Side-chain recognition between a nanobody and ClpS

The target was the ATP-dependent Clp protease adaptor ClpS from Chitinophagaceae: MNHLNIQTAPLHEEELDIDVLVSNVSTFQLILWNDEINTFEWVIETLIDVCGHSEVQAEQCALLIHTKGKYAVKNGDYDTLKPMKDEISERGIGVTIEQLAD

The starting binder was a nanobody of 118 residues: EVQLLESGGGEVQPGGSLRLSCAASGFTISRHSTHWYRQAPGKQREWVSTIFFVGFTGYAESVKGRFTISRDNAKNTLYLQMSSLRAEDTAVYYCARDNGPPILNNVWGQGTLVTVKP

The two are predicted to dock like this:
């Protein structure tokens, strides 16, 4: 019988690092900001292409951005969100990464 | 040729109702997000309502609960049912379809004037 002695083995530093990294990387929000230049479809296409949203999710986000002035469209770690932020900004859409409150 | 033609505007007393129509030609309205905007004298054009491609609807806070956007796909026509009208609703109302950024590139109708007497 092979019992997995991992639970009694010394904790691998890599496993602890992975758990800590996963915990730390869930602290940020990607926030899109409304303007009166970009069309609803351009925001929708951007969310689908850059963030991987479904059509329904992107339409809901676009509405909320417009009606609330801004909306957090994705949560995640900074390293995941930064490329998305940069691409969205290059498309002319106002975007920030903000730390998620505890 | 893609065209939008608004109708149904007029004068109304506060608390009254109007229904605006926007006849579309050259495209199928159910395959696009379509919008109502309005422009009061001396003000910037402002968003009023949208019906999205999938049929989901949205409204500006100032009109929520009083205005209803809808479409009749068989007639290729967009509607705005307005009720509980107020003096601040006085504006030229435009229907629009997105046509790629920027918003200046939208297909716009000519507009229909709604006047709510103070």
């Amino acid at each position: 019988m092979n019992h997995l002695n991992i639970q009694t083995a010394p904790l691998h530093e890599e496993e602890l690092d992975i758990d800590v990294l996963v915990s730390n990387v869930s602290t940020f929000q990607l926030i899109l900001w409304n303007d009166e230049i970009n069309t609803f479809e351009w925001v929708i296409e951007t969310l689908i292409d850059v963030c991987g949203h479904s059509e329904v999710q992107a339409e809901q986000c676009a509405l909320l951005i417009h009606t609330k002035g801004k909306y957090a469209v994705k949560n995640g770690d900074y390293d995941t969100l930064k490329p998305m932020k940069d691409e969205i900004s290059e498309r002319g859409i106002g975007v920030t990464i903000e730390q998620l409150a505890d | 040729e893609v065209q939008l033609l608004e109708s149904g505007g007029g004068e109304v007393q506060p608390g009254g109702s109007l229904r605006l129509s926007c006849a579309a030609s050259g495209f199928t309205i159910s395959r696009h997000s379509t919008h109502w905007y309005r422009q009061a004298p001396g003000k910037q054009r402002e968003w009023v309502s949208t019906i999205f491609f999938v049929g989901f609807t949205g409204y500006a806070e100032s009109v929520k609960g009083r205005f209803t956007i809808s479409r009749d796909n068989a007639k290729n026509t967009l509607y705005l049912q307005m009720s509980s009208l107020r003096a601040e609703d006085t504006a030229v109302y435009y229907c629009a379809r997105d046509n790629g950024p920027p918003i200046l590139n939208n297909v716009w109708g000519q507009g229909t004037l709604v006047t709510v007497k103070p």

The site comprised a target loop, E36 to T39, and helical surfaces spanning F40 to I44 and E55 to T67. It combined hydrophobic side chains (F40, I44, L63) with acidic ones (E41, E55, E59). The nanobody's CDR2 lay against the helices, and its CDR3 ran along the loop. Residues are numbered sequentially along each chain, not by an antibody scheme.

All structures and all effects of mutation were computed, not measured. Each mutant was made from, and compared with, the best design up to that point, called the parent.

(1) In the F52K mutant, predicted binding was far weaker than in the parent. F52 of CDR2 had rested against target F40, I44, E59 and L63. The mutant could not be placed reliably, but the likely cost was burying a charge among mostly hydrophobic groups, even with target E59 nearby.

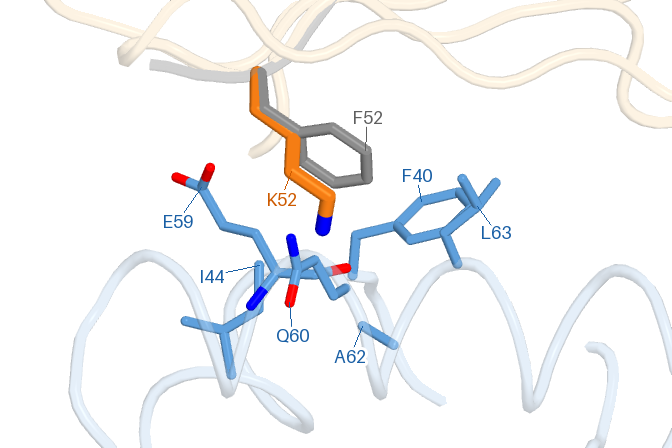
F52K laid onto the parent's pose near target F40, I44, E59 and L63, with the old side chain gray, the new one orange and target residues blue. In every panel, a dashed line is a polar contact in that particular model; the text counts only contacts that most of the models share.

(2) With D98K, the binder was expected to bind worse. D98 of CDR3 had touched target T39 and E41 and formed a hydrogen bond to the E41 backbone, despite the neighboring negative charge. Lysine might have complemented that charge, yet gave no dependable complex, suggesting that the backbone bond mattered more than the repulsion.

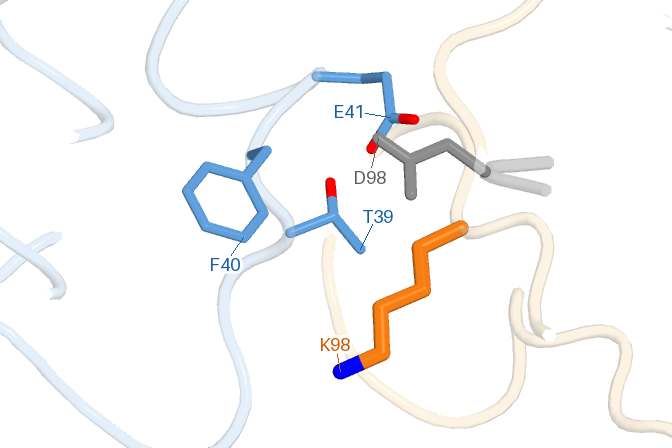
D98K beside target T39, F40 and E41.

(3) In the model, S33A with F52L appeared to leave the binder far better at binding. In CDR1, S33 had only grazed target E41, whereas A33 packed against it and made a hydrogen bond to it through the backbone. L52 kept all the partners of phenylalanine with less bulk. Binder T50 now reached target F40, and binder F53 reached E41 and I44, although framework W47 lost target L63. The surfaces seemed to fit more closely, but neither mutation could be credited alone. Both were carried forward.

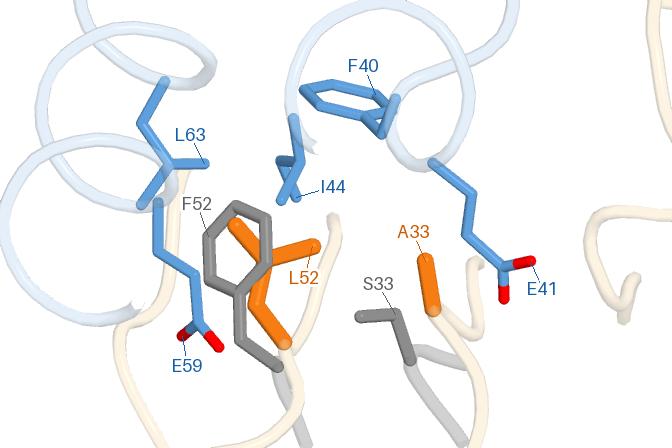
S33A and F52L with target F40, E41, I44, E59 and L63.

(4) In the mutant combining D98Y and G100Y, the computed association was much weaker. Binder D98 had been hydrogen-bonded to the backbone of both F40 and E41 of the target, while G100 lay at the edge of target T39. No reliable arrangement emerged. Lost hydrogen bonds, crowding by the rings or loss of glycine's flexibility could each have contributed.

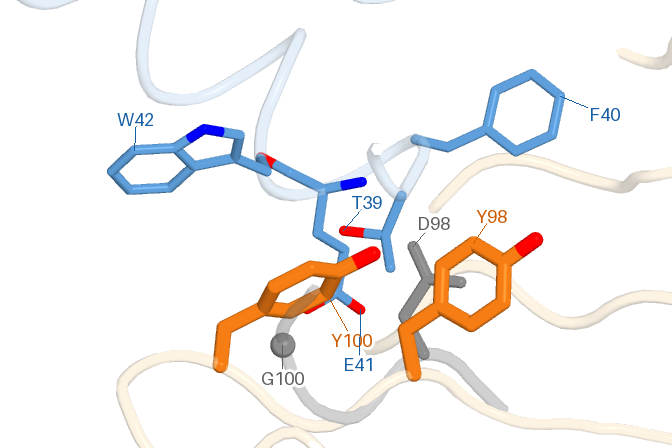
D98Y and G100Y laid onto the parent's pose beside target T39, F40, E41 and W42.

(5) When H32Y and A33S were made together, the binder was predicted to bind far worse. Both original CDR1 residues had formed hydrogen bonds to target E41, and the mutant's placement was uncertain. The result was consistent with a preference for alanine at 33, but the larger ring at 32 could equally have been responsible.

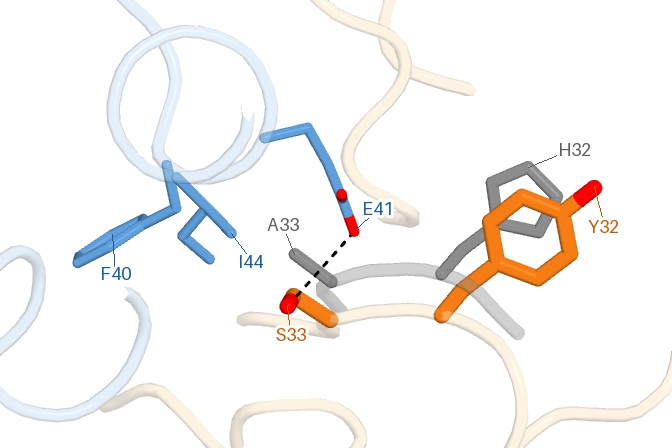
H32Y and A33S near target F40, E41 and I44.

(6) As modelled, F53R left the binder much worse at binding. Arginine kept the backbone hydrogen bond to target E59 and formed a salt bridge with E55, but gave up the ring's packing on target E41, I44, E55 and E59. Hydrogen bonds from binder H32 to target E41 and from binder I103 to target I37 also disappeared. In this parent, the ion pair apparently did not repay those losses.

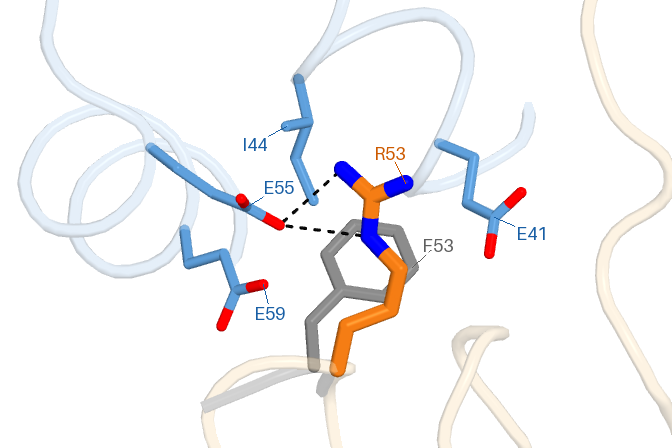
F53R among target E41, I44, E55 and E59.

(7) In the P102R mutant, predicted binding was stronger than in the parent. Proline had only brushed target I37 and T39; arginine packed against I37 and formed a hydrogen bond to N38. The backbone of binder G100 and P101 gained hydrogen bonds to target T39, while binder F56 lost contact with target L63. Removing proline's constraint may have let CDR3 settle along the target loop. This mutant became the parent.

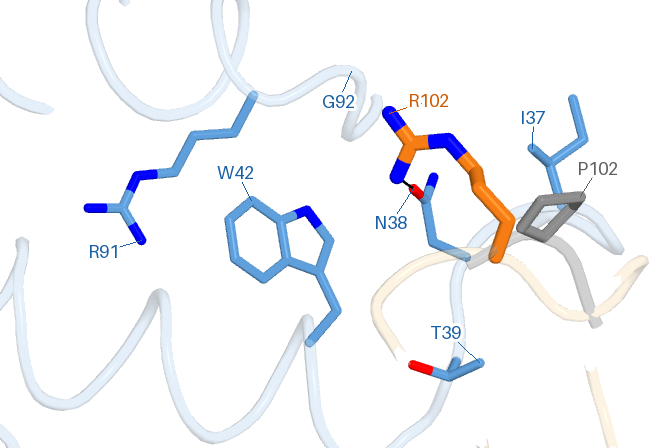
P102R with target I37, N38, T39 and W42.

(8) With G58Y and I103N, the binder was expected to bind far worse. Binder G58 had made marginal contact with target L63, whereas I103 had lain along target E36 to T39, its backbone bonded to that of I37. The mutant had no well-defined position. Either added bulk at 58 or lost hydrophobic packing at 103 could have explained the decline.

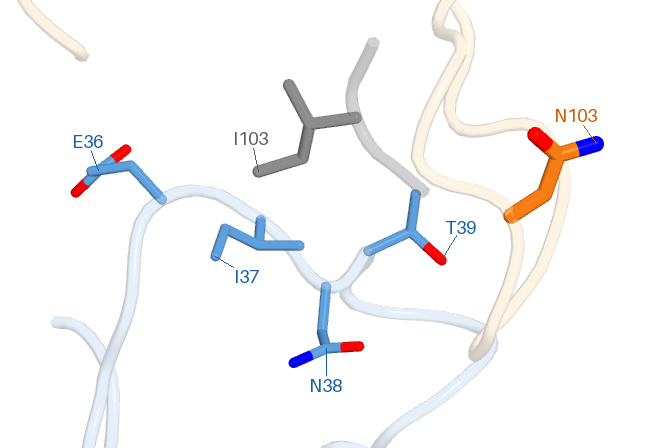
I103N laid onto the parent's pose along target E36, I37, N38 and T39.

(9) In the model, D98T appeared to make the nanobody a far poorer binder, and its new contacts could not be established. Threonine is small and polar, but its hydroxyl probably could not replace a carboxylate in accepting hydrogen bonds from the target backbone at F40 and E41. These residues begin a helix, where exposed amide groups commonly favor a negative partner.

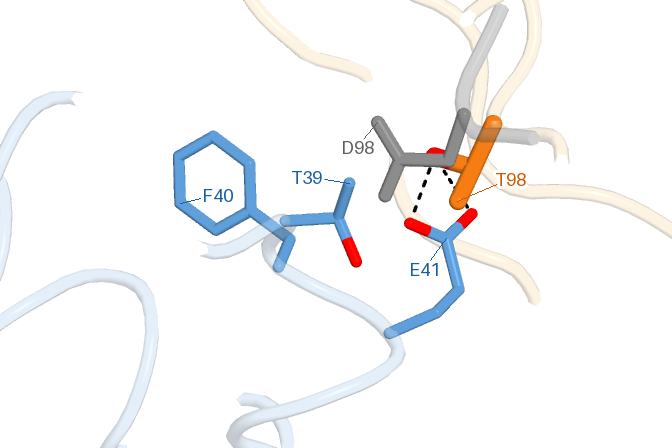
D98T next to target T39, F40 and E41.

(10) In the mutant carrying F56Y and D98P, computed binding was far weaker. Binder F56 had packed against target V56, E59 and Q60, and no trustworthy structure showed how tyrosine would fit. Proline at 98 would remove the carboxylate and constrain CDR3, making it the likelier cause, but the two effects were not separated.

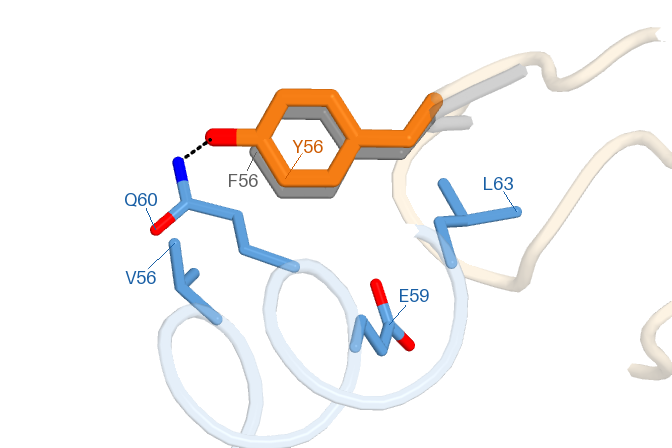
F56Y with target V56, E59, Q60 and L63.

(11) Once L52Y was made, the binder was predicted to bind much worse. Leucine had fitted among target F40, I44, E59 and L63, whereas the mutant found no convincing position. Tyrosine probably brought too much bulk, along with a hydroxyl that would be costly to bury.

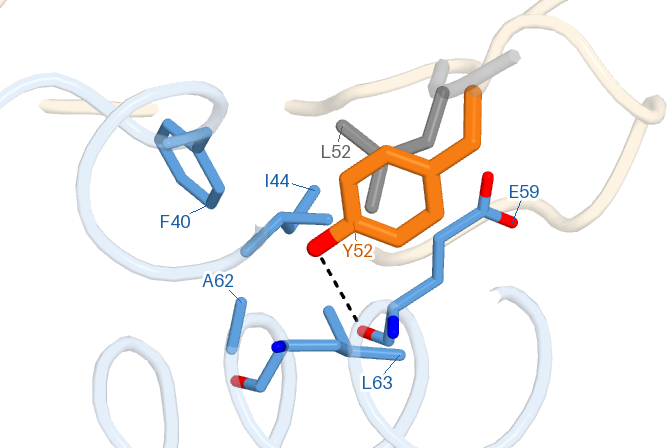
L52Y among target F40, I44, E59, A62 and L63.

(12) As modelled, F53L left the binder better at binding. In this parent, F53 had packed against target E41 and E59; leucine retained only the backbone hydrogen bond to E59. The contacts did not explain the gain, though the ring was evidently dispensable here. L53 was carried forward.

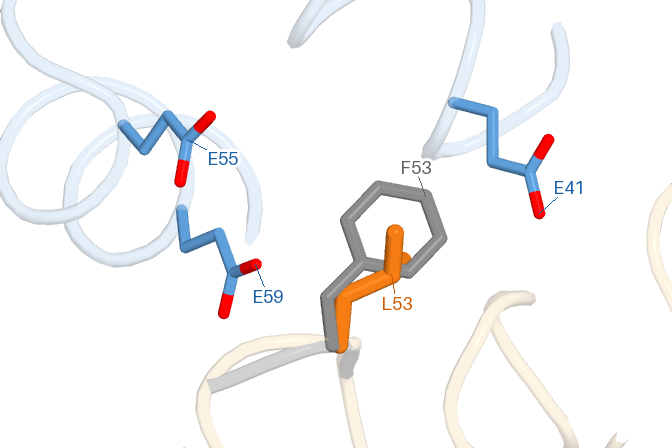
F53L near target E41, E55 and E59.

(13) In the L53R mutant, predicted binding was about as strong as in the parent, which was retained. Arginine kept the backbone bond to target E59 and added a salt bridge with E55, while binder H32 lost its hydrogen bond to target E41. This sequence differed from mutant 6 only by P102R, and here binder I103 stayed bonded to target I37. A better-seated CDR3 may have made arginine at 53 tolerable.

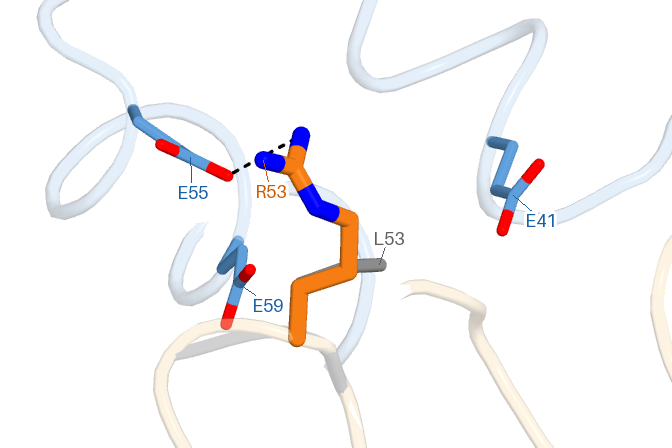
L53R beside target E41, E55 and E59.

(14) With D98H, the binder was expected to bind far worse. Histidine still touched target T39 and E41, and both it and binder H35 formed hydrogen bonds to E41. However, aspartate's bonds to the target backbone were gone, as were those from binder H32 and A33 to target E41 and the packing of L52 on target F40. The new bonds apparently could not substitute for the original geometry.

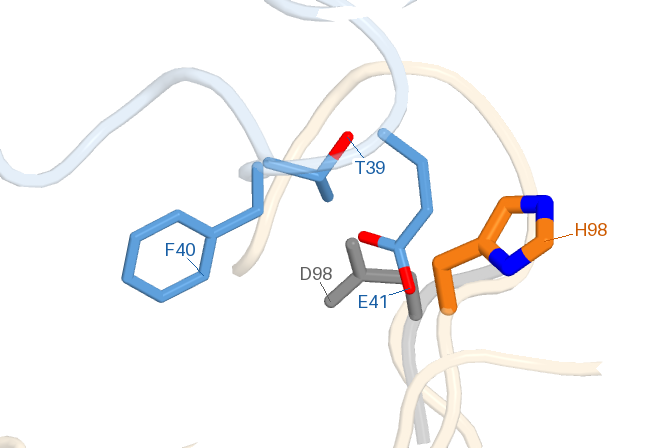
D98H with target T39, F40 and E41.

(15) In the model, P101R appeared to leave the binder no better or worse at binding, and proline was kept. Both residues formed backbone hydrogen bonds to target T39 and lay against target W42. This CDR3 position seemed to act largely through its main chain, with either side chain supplying adequate packing.

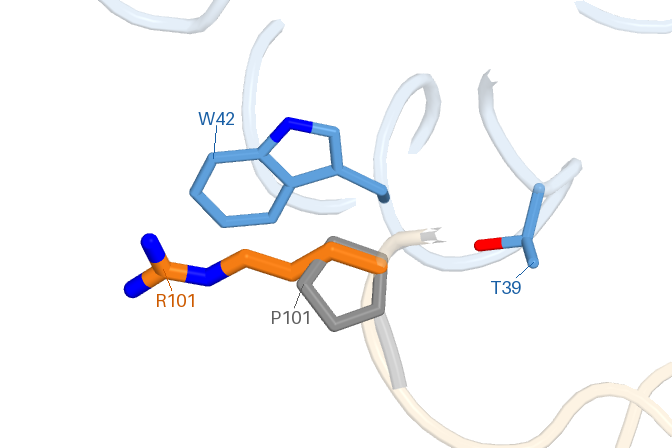
P101R against target T39 and W42.

(16) In the L52Y mutant of the parent now carrying L53, predicted binding was far weaker. Leucine had still contacted target F40, I44, E59 and L63, and tyrosine again gave no reliable complex. A smaller neighbor at 53 apparently did not help to accommodate it.

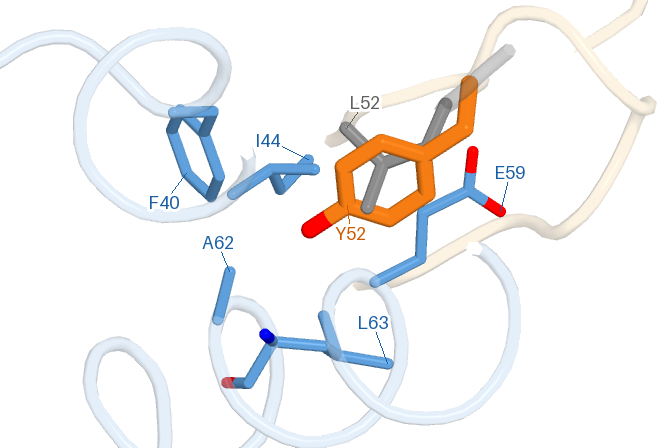
L52Y with target F40, I44, E59, A62 and L63.

The best design was mutant 12, which carried S33A, F52L, F53L and P102R, had a confidently modelled interface, and was predicted to bind far better than the start: EVQLLESGGGEVQPGGSLRLSCAASGFTISRHATHWYRQAPGKQREWVSTILLVGFTGYAESVKGRFTISRDNAKNTLYLQMSSLRAEDTAVYYCARDNGPRILNNVWGQGTLVTVKP

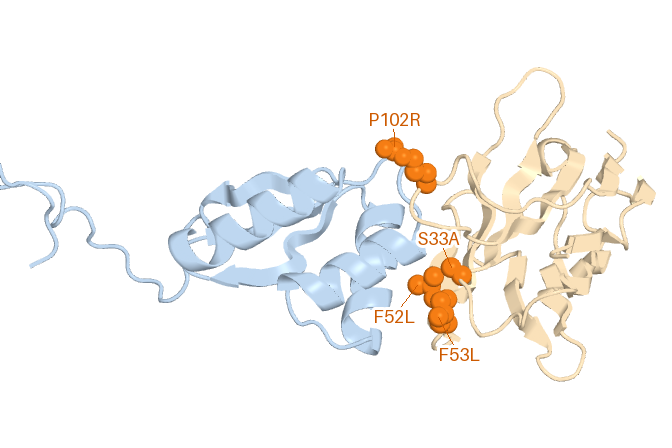
The whole final complex, with the target pale blue, the binder pale orange and the side chains that differ from the start as orange spheres.

The predictions favored a binder that combined compact hydrophobic packing with hydrogen bonds to the target's backbone. At binder position 52 they favored leucine, introduced together with alanine at 33, against target F40, I44 and L63; lysine and tyrosine were residues to avoid there. At 98 they favored aspartate, bonded to the backbone of target F40 and E41. Every mutant that replaced it fared worse, so the nearby like charge was a poor reason to remove it.

Along the target loop, the favored CDR3 made backbone hydrogen bonds through G100, P101 and I103, with the isoleucine also supplying packing. Arginine was preferred to proline at 102, perhaps for its effect on loop shape, since its own contacts were not evident in the final model. Position 101 accepted proline or arginine. With R102 present, position 53 favored leucine over phenylalanine and accepted arginine about equally well, although the added salt bridge brought no further gain in predicted binding.